Side-chain replacements in a minibinder for a GyrI-like domain

The starting design was a 68-residue minibinder with two helices, set against a GyrI-like domain-containing protein from Micrococcales. Its second helix lay across a surface rich in aromatic residues and prolines, while the first touched one flank. Every structure and effect described here was predicted, and none was measured.

Target sequence: MTDASTPVLLTIAPMTVAVLRETVPVAALTEFFDRAFTMVPSVLAQQGIVAAGPPMAVYSGVPSGVATVAAGVPTATPVSPVHGVSSLTLPAGRVARVIHRGAYDALGESYQALTDWLHEQGLEPGPMMWESYLTEPTPGGDPADLLTEITWPLAR

Starting design: MKKLTKEEIEKLKEEQKKKSKELVERVKKEADEKGMTEEEKAKALLEAMFTVSAWMAYYLFFLAMAEN

Here is the predicted structure of the unmutated complex.
Amino acid sequence: MTDASTPVLLTIAPMTVAVLRETVPVAALTEFFDRAFTMVPSVLAQQGIVAAGPPMAVYSGVPSGVATVAAGVPTATPVSPVHGVSSLTLPAGRVARVIHRGAYDALGESYQALTDWLHEQGLEPGPMMWESYLTEPTPGGDPADLLTEITWPLAR
Amino acid sequence: MKKLTKEEIEKLKEEQKKKSKELVERVKKEADEKGMTEEEKAKALLEAMFTVSAWMAYYLFFLAMAEN
Repeated sequence: MTDASTPVLLTIAPMTVAVLRETVPVAALTEFFDRAFTMVPSVLAQQGIVAAGPPMAVYSGVPSGVATVAAGVPTATPVSPVHGVSSLTLPAGRVARVIHRGAYDALGESYQALTDWLHEQGLEPGPMMWESYLTEPTPGGDPADLLTEITWPLAR
Repeated sequence: MKKLTKEEIEKLKEEQKKKSKELVERVKKEADEKGMTEEEKAKALLEAMFTVSAWMAYYLFFLAMAEN
């Protein structure tokens, strides 16, 4: 079962995230996320920095065979840059937010619904958006219970 | 609950990497076969990217935490 909550509008504070951030061909995304979700936790552990929230992916711009992506976790303090891991400040301001419940292969449906909802509201999304993966895995977990938070800052 | 062995963890990681690559390649092939515009292809690839990032976060973040 796949479902998205009703989108909400809210104002958020800036958020510091420790990430690997690269512009890569779309065909290389699997290798990129492998490196990011391996390296970021390793760097944080080495520096004694605790993750302040769930893992996330940040997308900037419109893909055209390449994508500018960042992947990592929020932190209370910036990381000392090393091995390509650095800190990124996600913008404060107005965002649209929706919770995707269900298997990850249906995330596109939630993005389409959010896009349609923004259009109906007369709102324009900005070029940056991110996903936060709220459900920690458990052995035998049901994909229908996975929660993904989608945050899309507005252009205005 | 029984801990996964190092070999079981590596197998899950490799299976997920393969599944993710196959999804991206399938989307690209379908877009070409349907004669999609560049805008339509970019949208389809973006949607596949969302799925891939979520799968990789779920499996790799979990496995990295389990090793520590």

Along the binder's second helix, M49 and F50 packed around target Y59, and S53 hydrogen-bonded to target Y59, E131 and Y133. Binder T51, A54, W55 and Y58 gathered around target Y104, while F61 and F62 reached target prolines. Each variant was made from the best design so far, called the parent, and compared with it.

With K17Y/T51R/A64W, predicted binding was far weaker. Binder K17 had formed a salt bridge with target D34, and T51 had hydrogen-bonded to the backbone of target Y104, whereas A64 had no consistent partner. The variant could not be placed reliably, but losing a charge pair and crowding arginine into a threonine's space were both plausible costs.

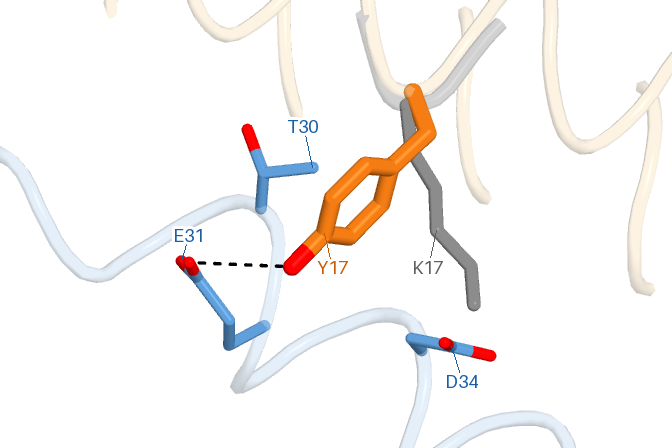
K17Y beside target T30, E31 and D34, with the old side chain in gray, the new one in orange and target residues in blue. Here and below, any dashes link polar atoms that lie close in one sampled model; the text follows the consensus of the predictions, so the two can differ.

T51G/F62L was predicted to destabilize the complex severely, and left its arrangement uncertain. Glycine removed the side chain lying against target Y104 and D105, and it generally favors helices less. Leucine replaced a ring that had rested on target P137. This pair alone could not apportion the loss.

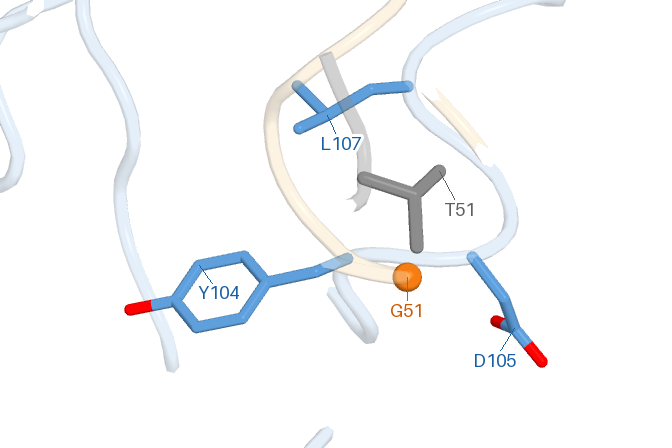
T51G near target Y104, D105 and L107, with the variant laid onto the parent's pose.

Predicted binding was weaker for F50I/Y58F. Binder F50 had occupied a pocket lined by target Y59, L107, Y111, M129 and E131, and Y58 had met target Y104, P137 and L146. No dependable placement emerged, so a poor fit of isoleucine and the loss of the tyrosine hydroxyl both remained possible causes.

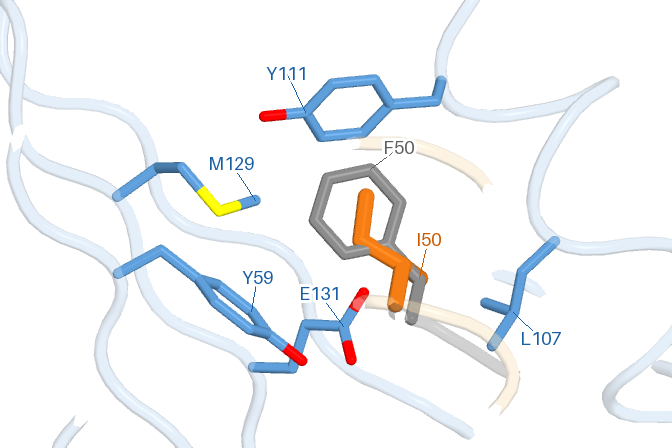
F50I among target Y59, L107, Y111, M129 and E131.

M49V/S53I gave much weaker predicted binding and no settled position on the target. Valine probably lacked methionine's reach toward target V26, L29, Y59 and A67. Isoleucine put a bulky nonpolar group where serine had fitted among the polar tips of target Y59, E131 and Y133.

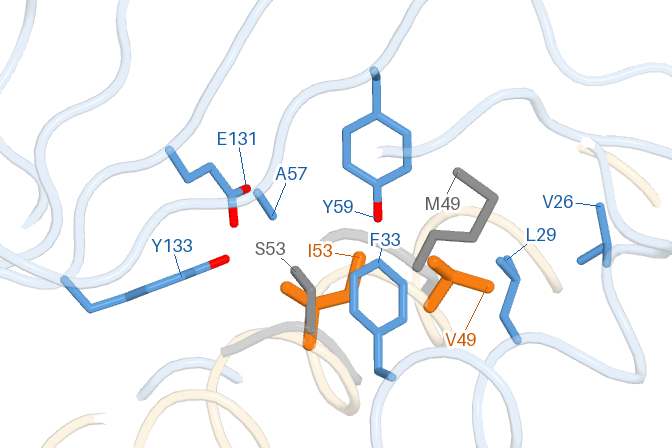
S53I and M49V with target V26, L29, F33, Y59, E131 and Y133.

For S53L/A54Q, the prediction was a strongly destabilized complex. Both original residues were small and sat against target Y133, with binder A54 also touching target Y104. Larger side chains may have held the helix off this surface, although the resulting geometry was too uncertain to show it.

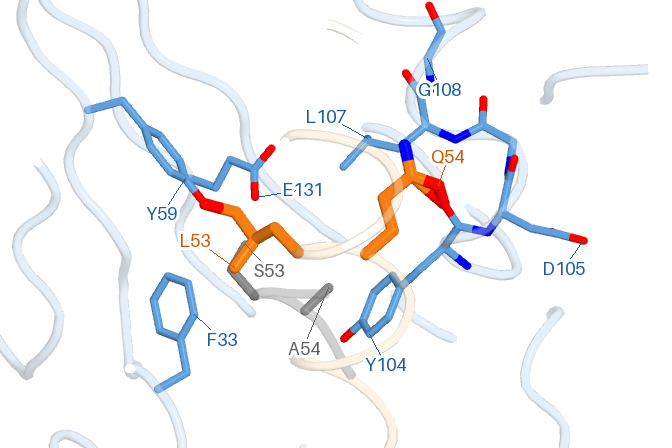
S53L and A54Q near target F33, Y59, Y104, L107 and E131.

The M1Q/V52F/F61I variant had far weaker predicted binding. In the parent, M1 had touched target P139, V52 had rested on target T30, and F61 had covered target P41, P55 and V73. Phenylalanine may have been too large at binder position 52, but without a trustworthy structure none of the replacements could be singled out.

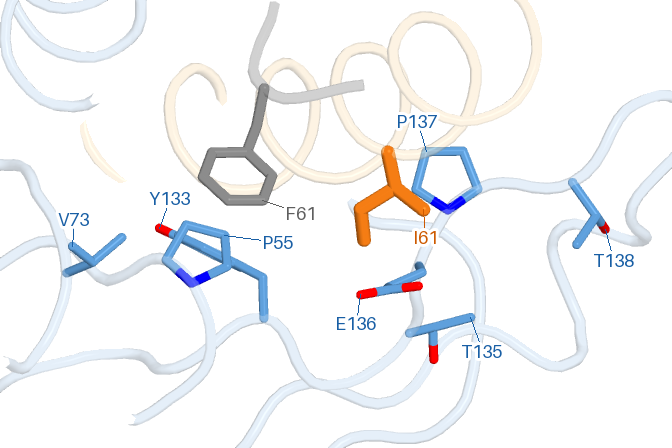
F61I near target P55, V73, Y133 and P137, with the variant superimposed on the parent's pose.

A54F/F62A weakened predicted binding greatly, and the binder found no clear seat. A large ring replaced the methyl group tucked against target Y104 and Y133, while the ring on target P137 shrank to a methyl. Crowding at one site and lost packing at the other were reasonable suspects.

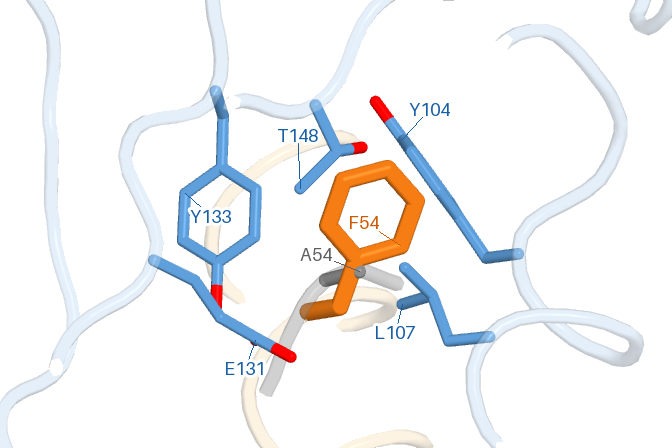
A54F among target Y104, L107, E131, Y133 and T148, with the variant overlaid on the parent's pose.

F61M/F62L made predicted binding far stronger, and this variant became the parent. Binder M61 kept target P55 and exchanged P41 and V73 for P137, while L62 held target P137 and added P139. Aliphatic side chains may have followed this proline-rich loop better than the rigid rings, though the gain belonged to the pair. Elsewhere, binder A42 and M49 gained target P63, M1 left target P139, and S53 lost its hydrogen bond to target E131.

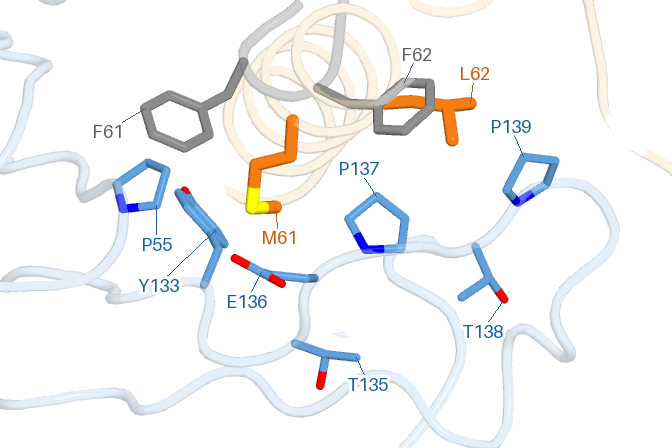
F61M and F62L beside target P55, Y133, P137 and P139.

L46K/E47L/L60Y was predicted to destabilize the complex heavily, and the binder sat differently. Its position 46 moved from target Y59, P63 and M129 to a salt bridge with E136. Position 47 went from target G108 to F33 and D34, and position 60 from target F37 and P41 to G108, Y111 and Q112. A charge in leucine's largely nonpolar site may have driven the shift, which obscured how each replacement would suit the original arrangement.

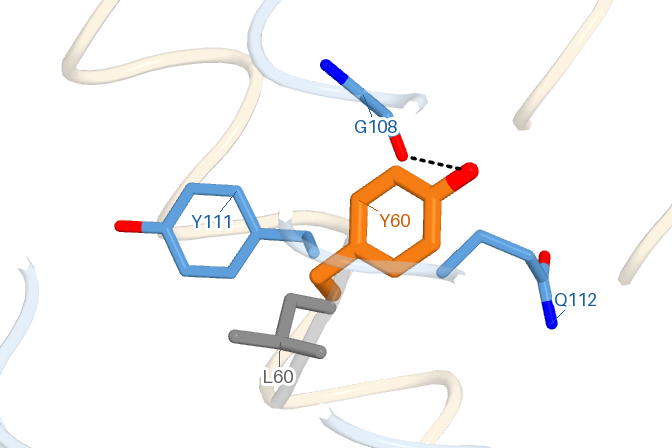
L60Y near target G108, Y111 and Q112, with the parent binder laid onto the new pose.

Far weaker predicted binding followed from K28R/M49R, with no reliable placement. Binder K28 had only grazed target V26 and A27, but M49 had nestled among target L29, Y59, P63 and A67. Burying a charge in that hydrophobic pocket seemed the likelier problem.

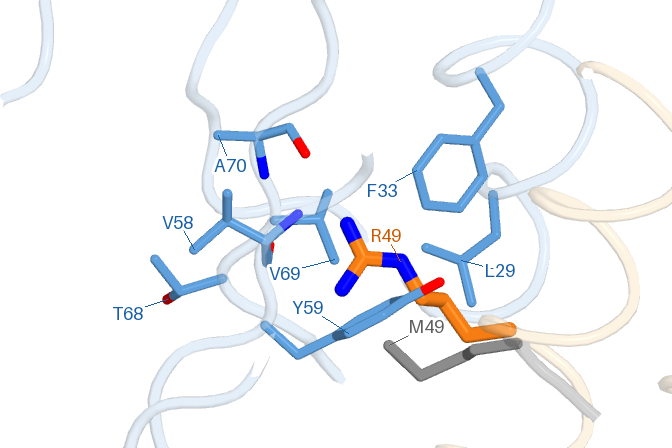
M49R near target L29, F33, Y59 and V69, with the variant set onto the parent's pose.

M56A alone weakened predicted binding. Alanine still touched target F33 and F37 but no longer reached D34, suggesting that methionine's length provided useful coverage of this target helix.

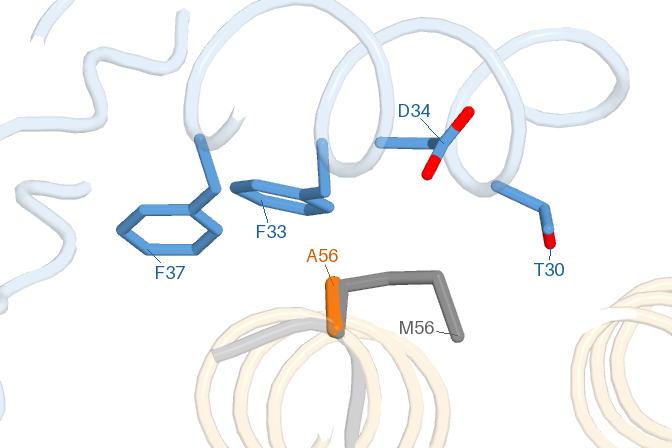
M56A beside target T30, F33, D34 and F37.

E47Q left predicted binding essentially unchanged and was not kept. Both side chains lay against target G108, so the negative charge appeared to contribute little.

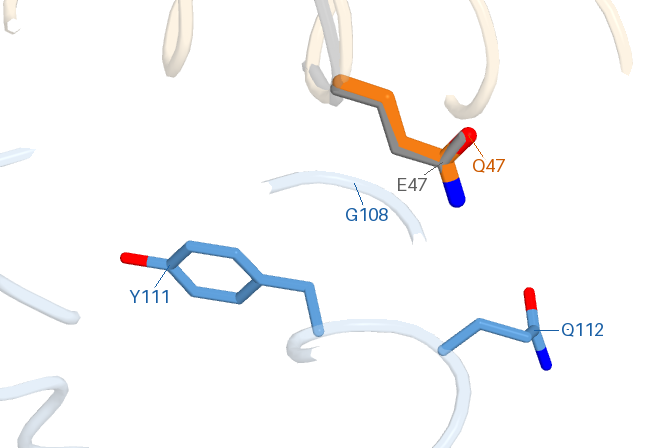
E47Q beside target G108, Y111 and Q112.

With M56R, the complex was predicted to be far less stable, and its geometry was unresolved. Arginine could in principle have paired with target D34, but methionine had also lain against target F33 and F37. Those rings apparently suited a long neutral side chain better than a charged one.

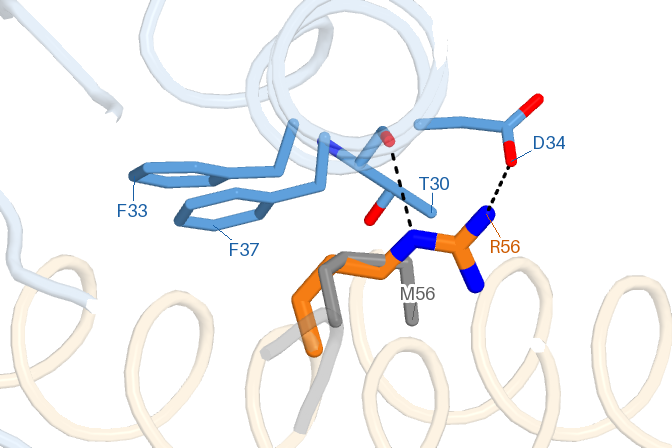
M56R beside target T30, F33, D34 and F37.

S20N/V24L/F50L was predicted to stabilize the complex, and all three replacements were carried forward. Binder N20 stayed on target T30, and L24 packed against target V26, which valine had only brushed. L50 retained target Y59, L107, Y111 and E131 while giving up M129, and binder S53 regained its hydrogen bond to E131. The longer reach at position 24 may have helped, though it was not tested alone. The pocket around position 50 evidently did not require a ring.

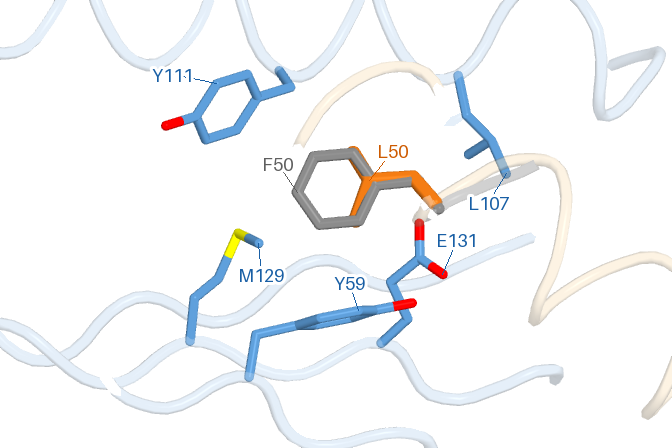
F50L among target Y59, L107, Y111, M129 and E131.

Predicted binding became much weaker with L46F/S53P/Y58F. Binder P53 touched target L29 and F33 but made none of serine's hydrogen bonds, and proline tends to distort a helix. F46 traded target Y59 and Y111 for P63, while F58 kept target Y104 but lost P137 and L146. Hydrogen bonds from the binder's M49 backbone to target Y59 and from W55 to target D105 also disappeared, consistent with disturbance along the helix.

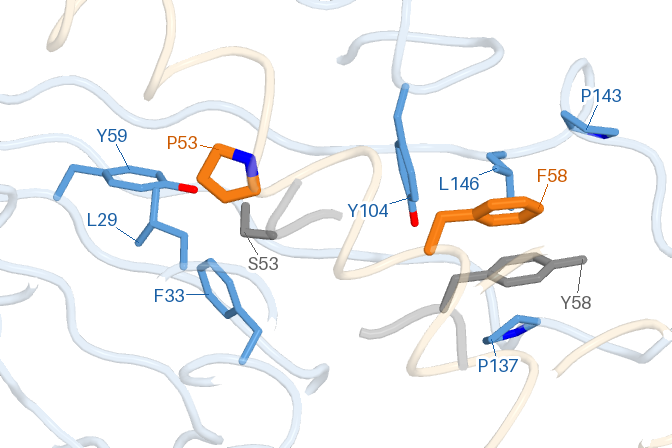
S53P and Y58F with target L29, F33, Y59, Y104, P137 and L146.

T51G/L60Y made no appreciable difference to predicted binding, so the parent stayed. Glycine lost the hydrogen bond to the target Y104 backbone and most of threonine's packing. Tyrosine met target F37, P41 and P55, as leucine had. Either both replacements were neutral here or their effects cancelled.

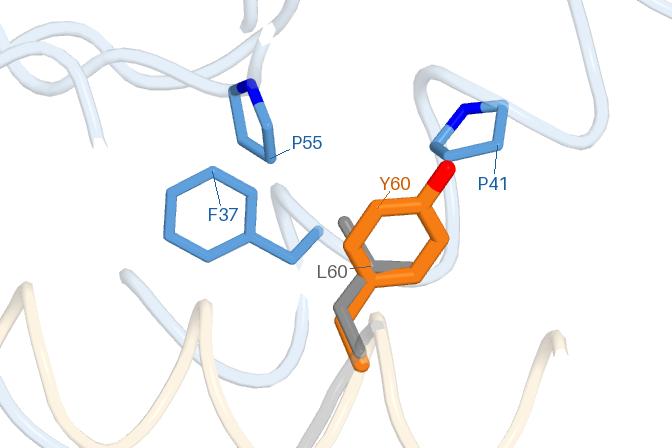
L60Y against target F37, P41 and P55.

K13R/E47D/A57L led to far weaker predicted binding. Binder R13 preserved the salt bridge to target D34, the shorter D47 lost target Y111, and L57 added target P55 to alanine's F37 and Y133. Among other shifts, binder L4 left target P139 and K17 lost its salt bridge to target E31. The contacts did not clearly explain so large a drop, though leucine may have wedged into a space better suited to alanine.

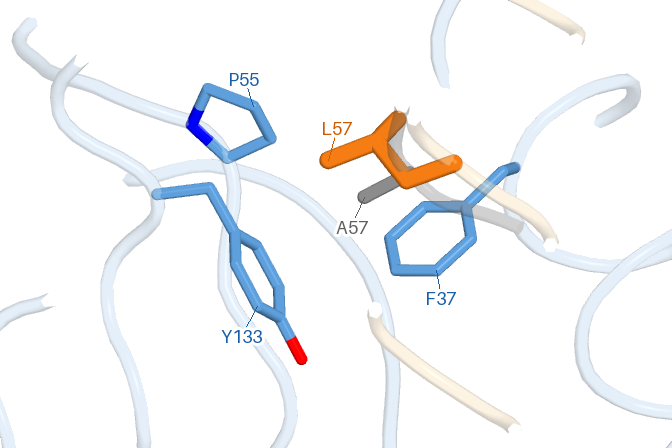
A57L against target F37, P55 and Y133.

L60Y by itself strengthened predicted binding and entered the parent. Its partners remained target F37, P41 and P55, where a broad ring could plausibly pack more fully than leucine. The gain came despite lost hydrogen bonds from the binder's M49 backbone to target Y59 and from S53 to target Y59 and E131. It also implied that T51G had offset the tyrosine's benefit when they were combined.

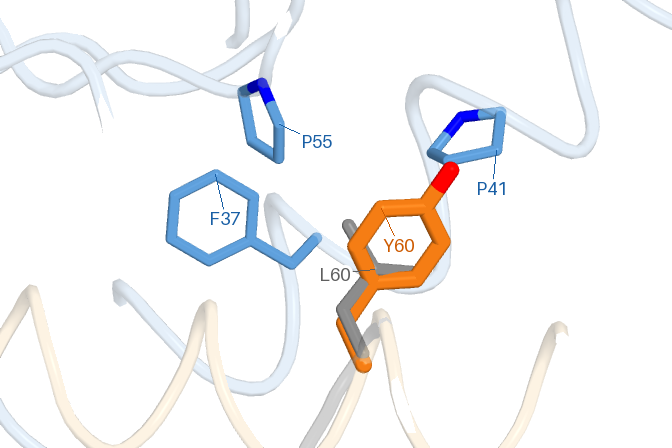
L60Y with target F37, P41 and P55.

N20L/L50I was predicted to destabilize the complex. Binder L20 still touched target T30, but I50 lost target Y111, as did binder E47. Binder T51 lost its hold on target Y104, although S53 recovered a hydrogen bond to target Y59. As with F50I, branching next to the backbone may have fitted poorly, but isoleucine was never tried alone.

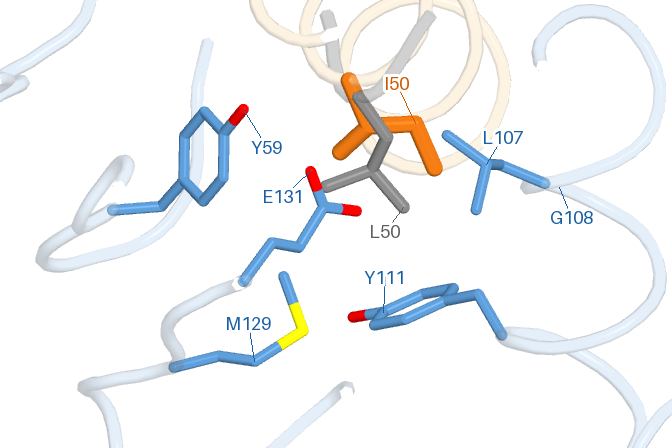
L50I among target Y59, L107, G108, Y111, M129 and E131.

The best design overall carried S20N/V24L/F50L/L60Y/F61M/F62L, and its predicted binding was far stronger than that of the start.

Final design: MKKLTKEEIEKLKEEQKKKNKELLERVKKEADEKGMTEEEKAKALLEAMLTVSAWMAYYYMLLAMAEN

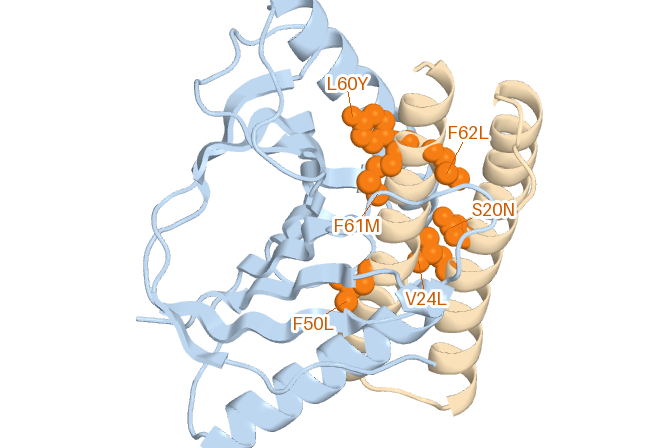
The whole final complex, with the target in pale blue, the binder in pale orange and side chains that differ from the start as orange spheres.

Against this target, the predictions favored a helix with small residues at its closest approach and larger hydrophobic ones around them. Binder S53, A54 and A57 faced target Y133, and every variant that enlarged one fared much worse, always alongside other replacements. Small size seemed more important at S53 than keeping every hydrogen bond. Around this center, the favored binder residues were M49 by target L29 and Y59, L50 by target L107 and Y111, T51 and Y58 at target Y104, and M56 across target F33 and F37.

Toward the edges, the predictions preferred tyrosine at binder position 60, the aliphatic M61/L62 pair by target P137, and possibly leucine at position 24 against target V26, while position 47 accepted glutamine. They argued against shortening or charging M56 and against glycine at position 51. Less directly, they also disfavored positive charges at binder positions 46 and 49, isoleucine at 50 and proline at 53.